A nanobody against bacterial pantoate--beta-alanine ligase

The binder, a 113-residue nanobody, covers a patch of bacterial pantoate--beta-alanine ligase made of strands near the C-terminus and the loops beside them. The surface is largely polar, with both acidic and basic side chains. All structures and binding effects described here come from computation, and none has been measured.

Target sequence: MSSRNVYLSPEQRAQSTVLYRALQRAKALVESGERDARKIIAEMQQLIATASEAKIDYIEIVSTKDLQPIERLDGQVLIALAVYFGKARLIDNIILEISGAHVREIAALP

Starting binder: EVQLVESGGGVVQPGGSLRLSCVASRIIVSLSIMAWYRQTPGNQRDWLATIFSDGVPVYADSVKGRFTVSRDNAKNTVYLQMNSLRPEDTALYYCRDVRGDYWGQGTLVTVSS

Backbone model:
Amino acid sequence: MSSRNVYLSPEQRAQSTVLYRALQRAKALVESGERDARKIIAEMQQLIATASEAKIDYIEIVSTKDLQPIERLDGQVLIALAVYFGKARLIDNIILEISGAHVREIAALP
Amino acid sequence: EVQLVESGGGVVQPGGSLRLSCVASRIIVSLSIMAWYRQTPGNQRDWLATIFSDGVPVYADSVKGRFTVSRDNAKNTVYLQMNSLRPEDTALYYCRDVRGDYWGQGTLVTVSS
Repeated sequence: MSSRNVYLSPEQRAQSTVLYRALQRAKALVESGERDARKIIAEMQQLIATASEAKIDYIEIVSTKDLQPIERLDGQVLIALAVYFGKARLIDNIILEISGAHVREIAALP
Repeated sequence: EVQLVESGGGVVQPGGSLRLSCVASRIIVSLSIMAWYRQTPGNQRDWLATIFSDGVPVYADSVKGRFTVSRDNAKNTVYLQMNSLRPEDTALYYCRDVRGDYWGQGTLVTVSS
């Protein structure tokens, strides 16, 4: 955990890994063939719900072409979330590239 | 407007080689997912190879080991090196920008004995 977690209680700090875990759950679903954004978001919501201190601000899956919500994941997509722990608002994201059955997580665009 | 222009097609004997080029304008190939497809008359386009934005390639089983996708970012160009060509490889070959869903016009490859 980085120094930006100094504002979190010990319990909130322990729970803050849920953002990363939710993104990794989404990646695993896409790697297994899931393409329905609503199903992926629902799985992320379920995982975040196990963290009693977490309050979801947003979970979004958008195409990087136009930054609009996407129903079926294809091409280059951004999966992003924001979650409150008390007054702290934590943000995380991943970028996935999808070509047919092949999926790659891409580091931040240059 | 986005343009993808394929070239390098032609007539070649079985066992021969060709290199296809796809020159892109109004997109940056290194920021997108670029792919090659081919099509025979009356059939759907078949996916052959993809190069992801980080430069990693993936291939259809039918061409793995014979075809190589690569790119030259300075020329904004994607390549398909085709080796050990077979009559079954005769097709119209297309370049695609998967991120933007743009297609080229295609370049014809004929493999005849």

Residues are numbered sequentially along each chain, not by an antibody scheme. Each candidate carries one binder mutation and is compared with the running best, initially the starting design.

Candidate 1. Tried Asp54Met; predicted binding to the target drops sharply. Asp54, in CDR2, forms a salt bridge with target Arg104 and lies against Ile106. The mutant has no reliable placement, so its contacts are unknown. Methionine could suit Ile106, but it has no charge to offer the arginine, which is the likely cost.

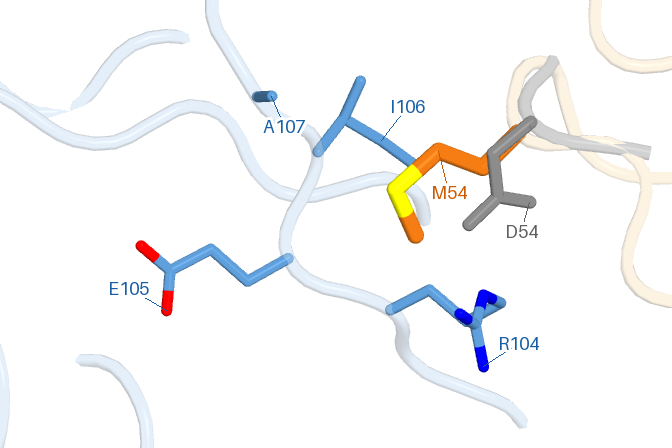
Asp54Met overlaid on the earlier pose near target Arg104 and Ile106, with the old side chain gray, the new one orange and target residues blue. Only one of the repeated predictions is pictured each time, with dashes for its possible hydrogen bonds; the text follows the consensus of the predictions, so the two can differ.

Candidate 2. The Phe52Leu binder shows a large predicted regression from the running best. Phe52, also in CDR2, rests across target Glu97, Ser99, His102 and Arg104, while the leucine variant cannot be positioned with any certainty. Leucine stays hydrophobic but probably cannot match the ring's broad, flat face.

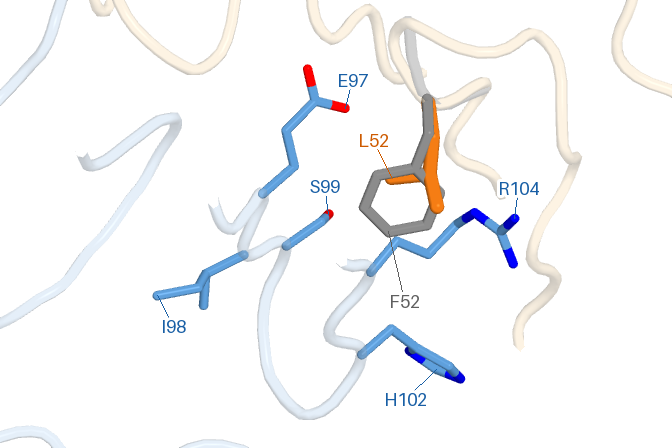
Phe52Leu overlaid on the earlier pose, with target Glu97, Ser99, His102 and Arg104.

Candidate 3. What Arg99Leu does to modelled binding is reduce it greatly. Arg99, in CDR3, hydrogen bonds to the backbone and side chain of target Thr64 and to Gln76, which it also leans on. No dependable complex emerges with leucine, a shorter side chain that cannot donate hydrogen bonds to these polar partners.

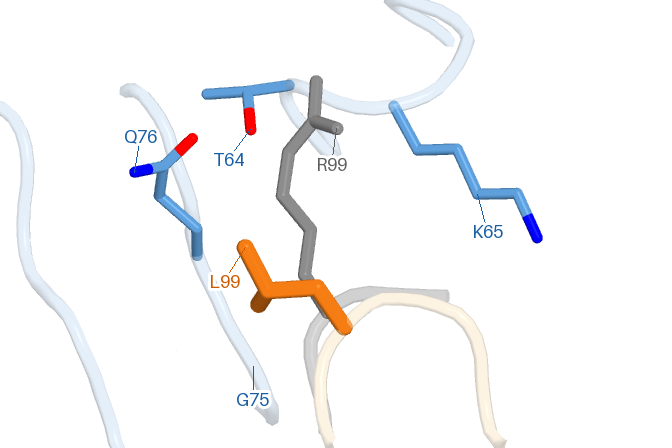
Arg99Leu beside target Thr64, Lys65 and Gln76.

Candidate 4. With Val98Phe, the binder is predicted to grip the target worse. Val98, in CDR3, only grazes target Gly75 and Ile98, whereas phenylalanine settles against Gly75. Binder Leu31 gains a backbone hydrogen bond to target Gln76, and binder Asp54 closes against Arg104. However, binder Arg99 loses its hold on Gln76 and its bond to the Thr64 backbone. The bulky ring appears to unsettle its neighbor at a cost that exceeds the gains.

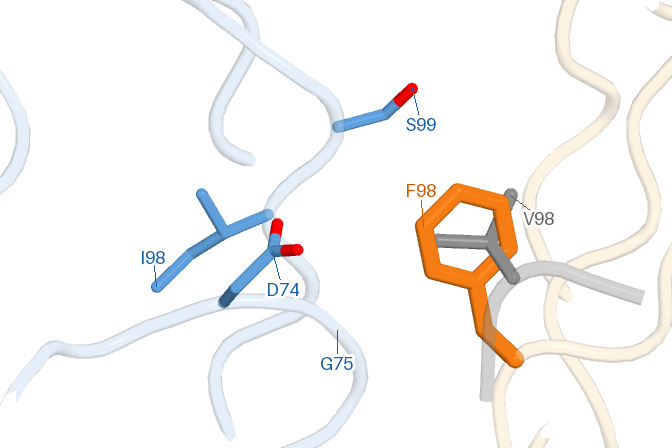
Val98Phe near target Gly75, Ile98 and Ser99.

Candidate 5. Thr50Asn is expected to lower affinity considerably. Thr50, in CDR2, sits against target Ser99 and hydrogen bonds to it. The asparagine variant's position on the target is unresolved. An amide can also hydrogen bond, so threonine's shorter reach and branched shape may be what fits here.

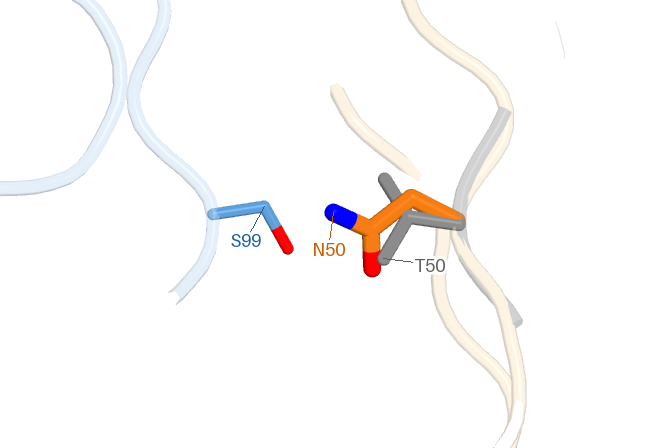
Thr50Asn overlaid on the earlier pose, with target Ser99.

Candidate 6. For Asp54Gln, predicted binding deteriorates severely. The salt bridge to target Arg104 gives way to an uncertain binding mode. Glutamine is polar, but like methionine it is neutral and longer than aspartate, suggesting that polarity alone is not enough.

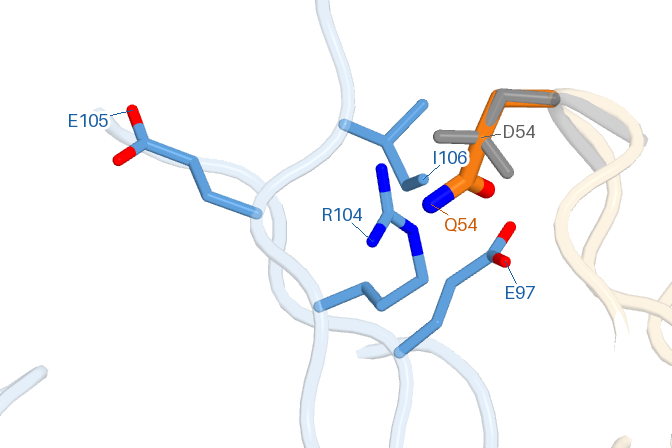
Asp54Gln overlaid on the earlier pose, with target Glu97, Arg104 and Ile106.

Candidate 7. Tried Ile33Val; modelled binding falls steeply. Ile33, in CDR1, nestles against target Gly75, Gln76 and Glu97, and with valine the complex is no longer well defined. Losing a single carbon may leave a gap, though the contacts hardly explain so large an effect.

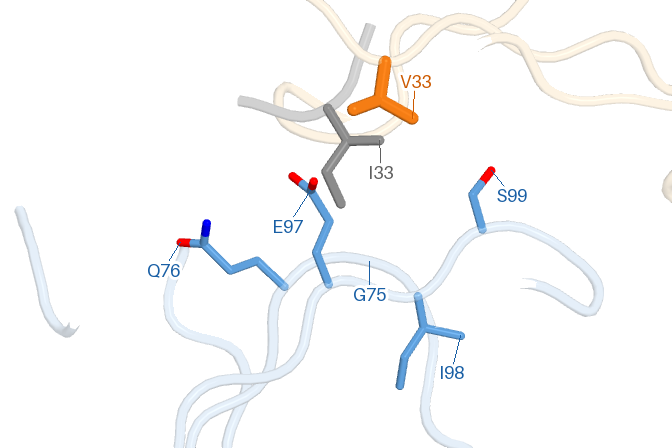
Ile33Val beside target Gly75, Gln76 and Glu97.

Candidate 8. Ser53Gly gives a major predicted regression from the running best. Ser53, in CDR2, hydrogen bonds to target Glu97 through both backbone and side chain. The glycine variant finds no convincing placement. It lacks the hydroxyl that suits a carboxylate, and it may also loosen the loop.

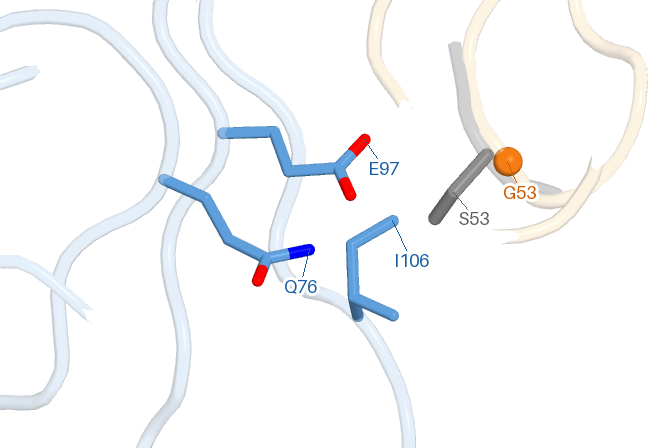
Ser53Gly overlaid on the earlier pose, with target Gln76, Glu97 and Ile106.

Candidate 9. The effect of Arg99Phe on computed binding is a large reduction. Arginine's network with target Thr64 and Gln76 is replaced by no trustworthy arrangement. A flat ring resembles the guanidinium group in shape but has no hydrogen bond donors, probably the same shortcoming as leucine's.

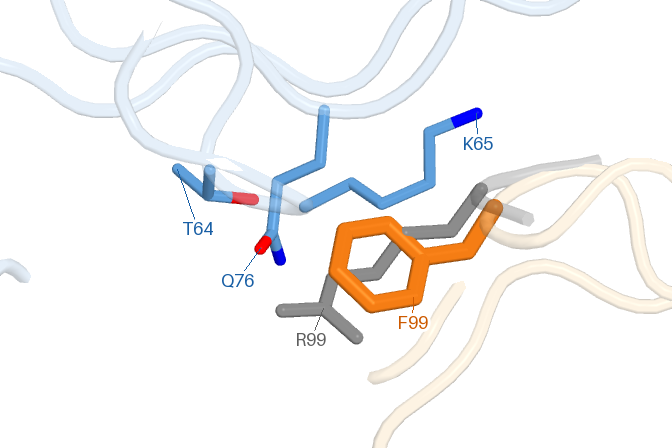
Arg99Phe beside target Thr64, Lys65 and Gln76.

Candidate 10. With Phe52Val, the predicted grip is much weaker, and the binder's orientation is in doubt. Valine is smaller still than leucine and is unlikely to span the surface from target Glu97 to Arg104 that phenylalanine covers.

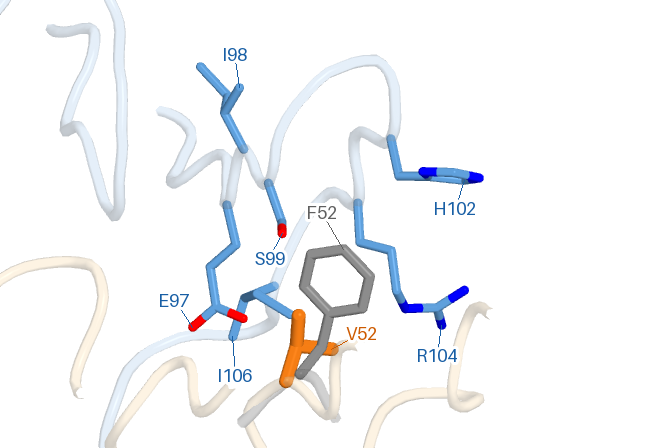
Phe52Val overlaid on the earlier pose, with target Glu97, Ser99, His102 and Arg104.

Candidate 11. Arg99Trp is expected to cut affinity drastically, and it yields no credible complex. Tryptophan does have a hydrogen bond donor, but its rigid, neutral ring presumably cannot reach target Thr64 and Gln76 together as arginine's flexible chain and branched tip do.

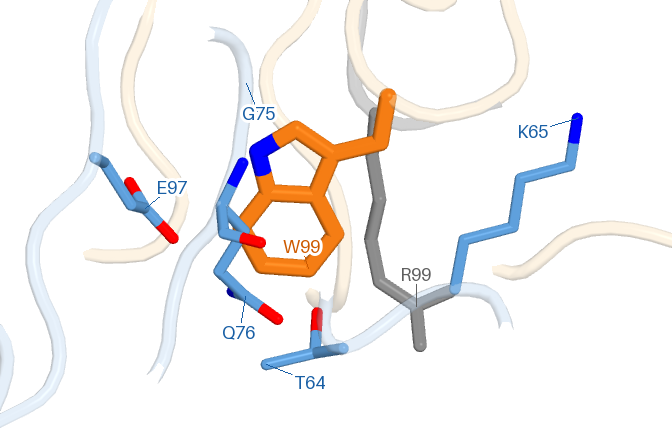
Arg99Trp overlaid on the earlier pose, with target Thr64, Lys65 and Gln76.

Candidate 12. For Phe52Tyr, modelled binding deteriorates greatly. Although the ring is kept, the variant cannot be placed reliably. The added hydroxyl may not fit where phenylalanine meets target Glu97, Ser99, His102 and Arg104. Taken with leucine and valine, this suggests a site selective for exact shape as well as aromatic character.

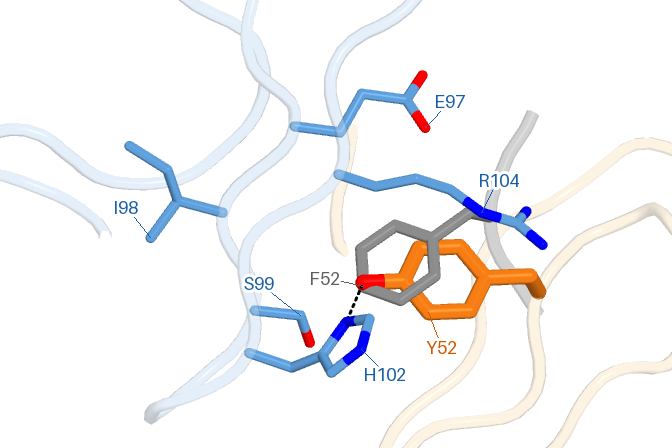
Phe52Tyr among target Glu97, Ser99, His102 and Arg104.

Candidate 13. Tried Asp54Thr; predicted binding drops a long way, leaving the interface undetermined. Threonine is close to aspartate in size, so excess length cannot account for every loss here. Methionine, glutamine and threonine all lack a negative charge, which points to the salt bridge with target Arg104.

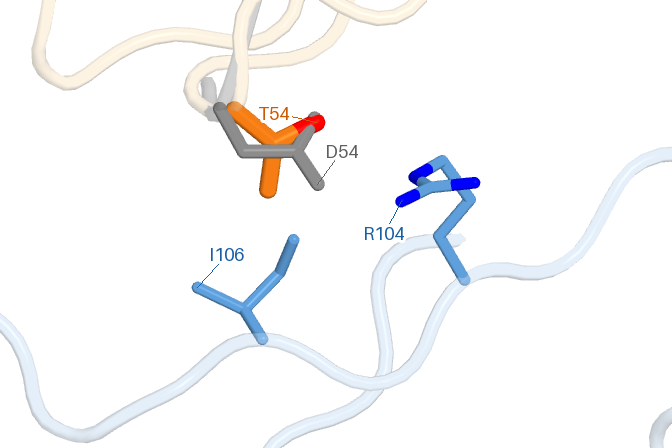
Asp54Thr overlaid on the earlier pose, with target Arg104 and Ile106.

Candidate 14. Ser53Arg registers as a steep predicted regression from the running best. Arginine could in principle pair with target Glu97, yet no settled binding mode appears. Serine bonds to that glutamate at close range, and a long side chain probably cannot reproduce the geometry.

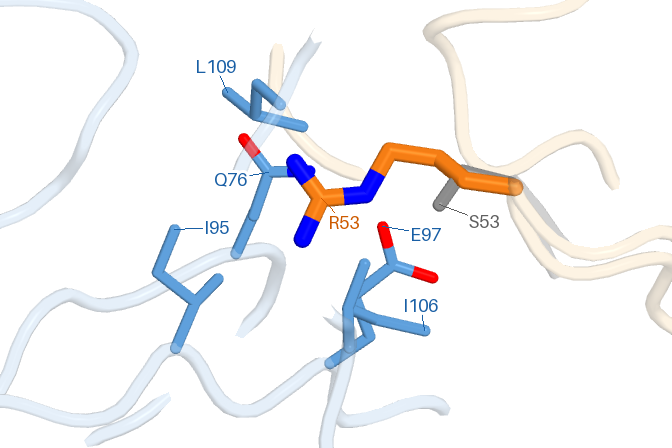
Ser53Arg overlaid on the earlier pose, with target Glu97, Ile106 and Leu109.

Candidate 15. What Ser53Val does to expected binding is weaken it severely, and the mutant's contacts cannot be assigned. Valine is compact but offers only methyl groups to target Glu97. With glycine and arginine, this suggests that the position needs both small size and a hydrogen bond donor.

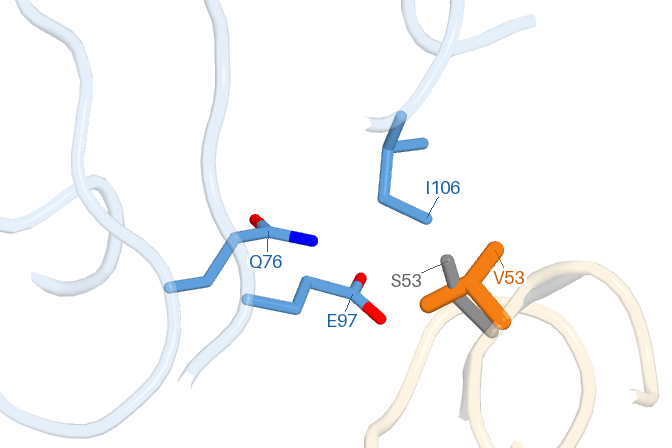
Ser53Val overlaid on the earlier pose, with target Gln76, Glu97 and Ile106.

Candidate 16. With Gly100His, the binder is predicted to grip the target better. Gly100, in CDR3, makes a backbone hydrogen bond to target Lys65, which histidine merely brushes. Elsewhere, binder Asp54 adds close contact with target Arg104, and binder Leu31 leaves target Pro110. These contacts do not clearly explain the gain, though a residue less flexible than glycine may steady the loop. Gly100His is carried forward as the running best.

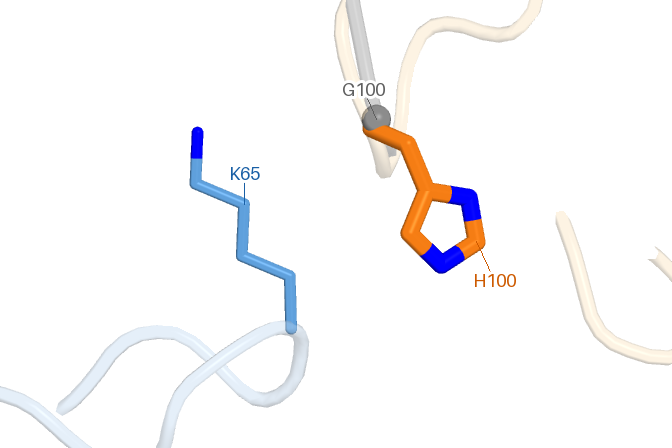
Gly100His beside target Lys65.

Candidate 17. Val98Leu, added to Gly100His, is expected to raise affinity. Where valine only skims target Gly75 and Ile98, leucine rests against target Ser99. Its extra reach seems to add packing without the disturbance to binder Arg99 seen with phenylalanine. The running best now carries Val98Leu/Gly100His.

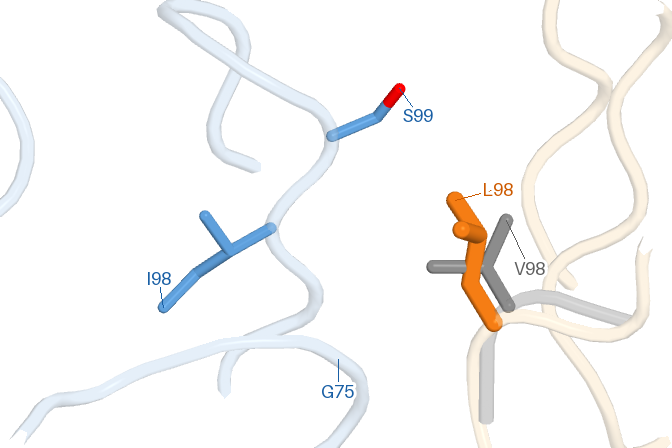
Val98Leu near target Gly75, Ile98 and Ser99.

Candidate 18. For Leu98Pro, predicted binding deteriorates sharply relative to the running best. Proline gives up leucine's contact with target Ser99 and only just reaches Gly75, while binder Arg99 loses its hydrogen bond to the Thr64 backbone. Proline's constrained backbone may reshape CDR3, upsetting the same neighbor that phenylalanine does. Leu98 stays.

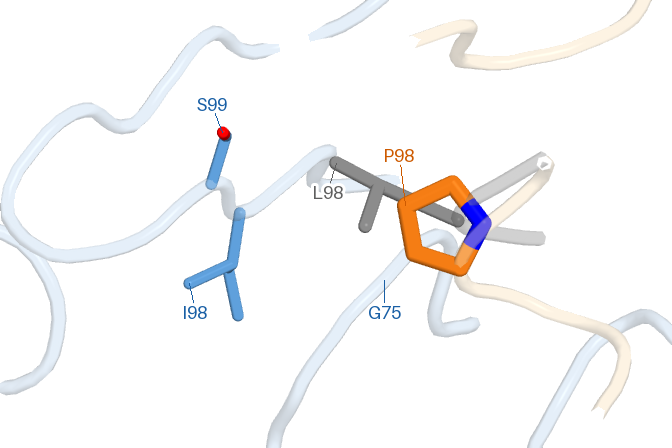
Leu98Pro near target Gly75, Ile98 and Ser99.

The best design overall is candidate 17, Val98Leu/Gly100His. It is predicted to bind far better than the start, with a confidently modelled interface.

Final binder: EVQLVESGGGVVQPGGSLRLSCVASRIIVSLSIMAWYRQTPGNQRDWLATIFSDGVPVYADSVKGRFTVSRDNAKNTVYLQMNSLRPEDTALYYCRDLRHDYWGQGTLVTVSS

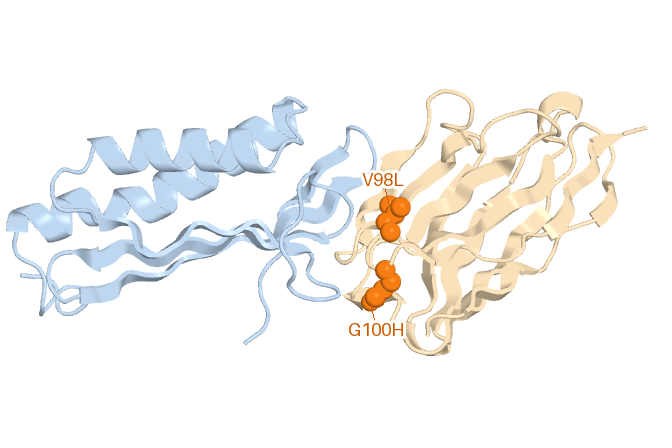
The final complex, with the target pale blue, the binder pale orange and the side chains that differ from the start as orange spheres.

The predictions favor keeping CDR2 closely matched to the target's strands. That means Thr50's hydroxyl at target Ser99, Phe52's unsubstituted ring across the surface from Glu97 to Arg104, Ser53's small donor at Glu97, and Asp54's negative charge at Arg104. They also favor the full length of Ile33 in CDR1, and Arg99 in CDR3 to bridge target Thr64 and Gln76. Binder Trp47 and Val58 against target His102, Val56 against Arg104, and Leu31's backbone bond to Gln76 complete the modelled interface, but these positions are untested.

The predicted gains lie on either side of binder Arg99: a medium-sized, flexible aliphatic side chain at 98 that reaches target Ser99, and histidine at 100, for reasons that remain unclear. The predictions argue against phenylalanine or proline at 98, neutral residues at 54 and hydrophobic replacements for Arg99. Even conservative swaps at 33, 50 and 52 are disfavored.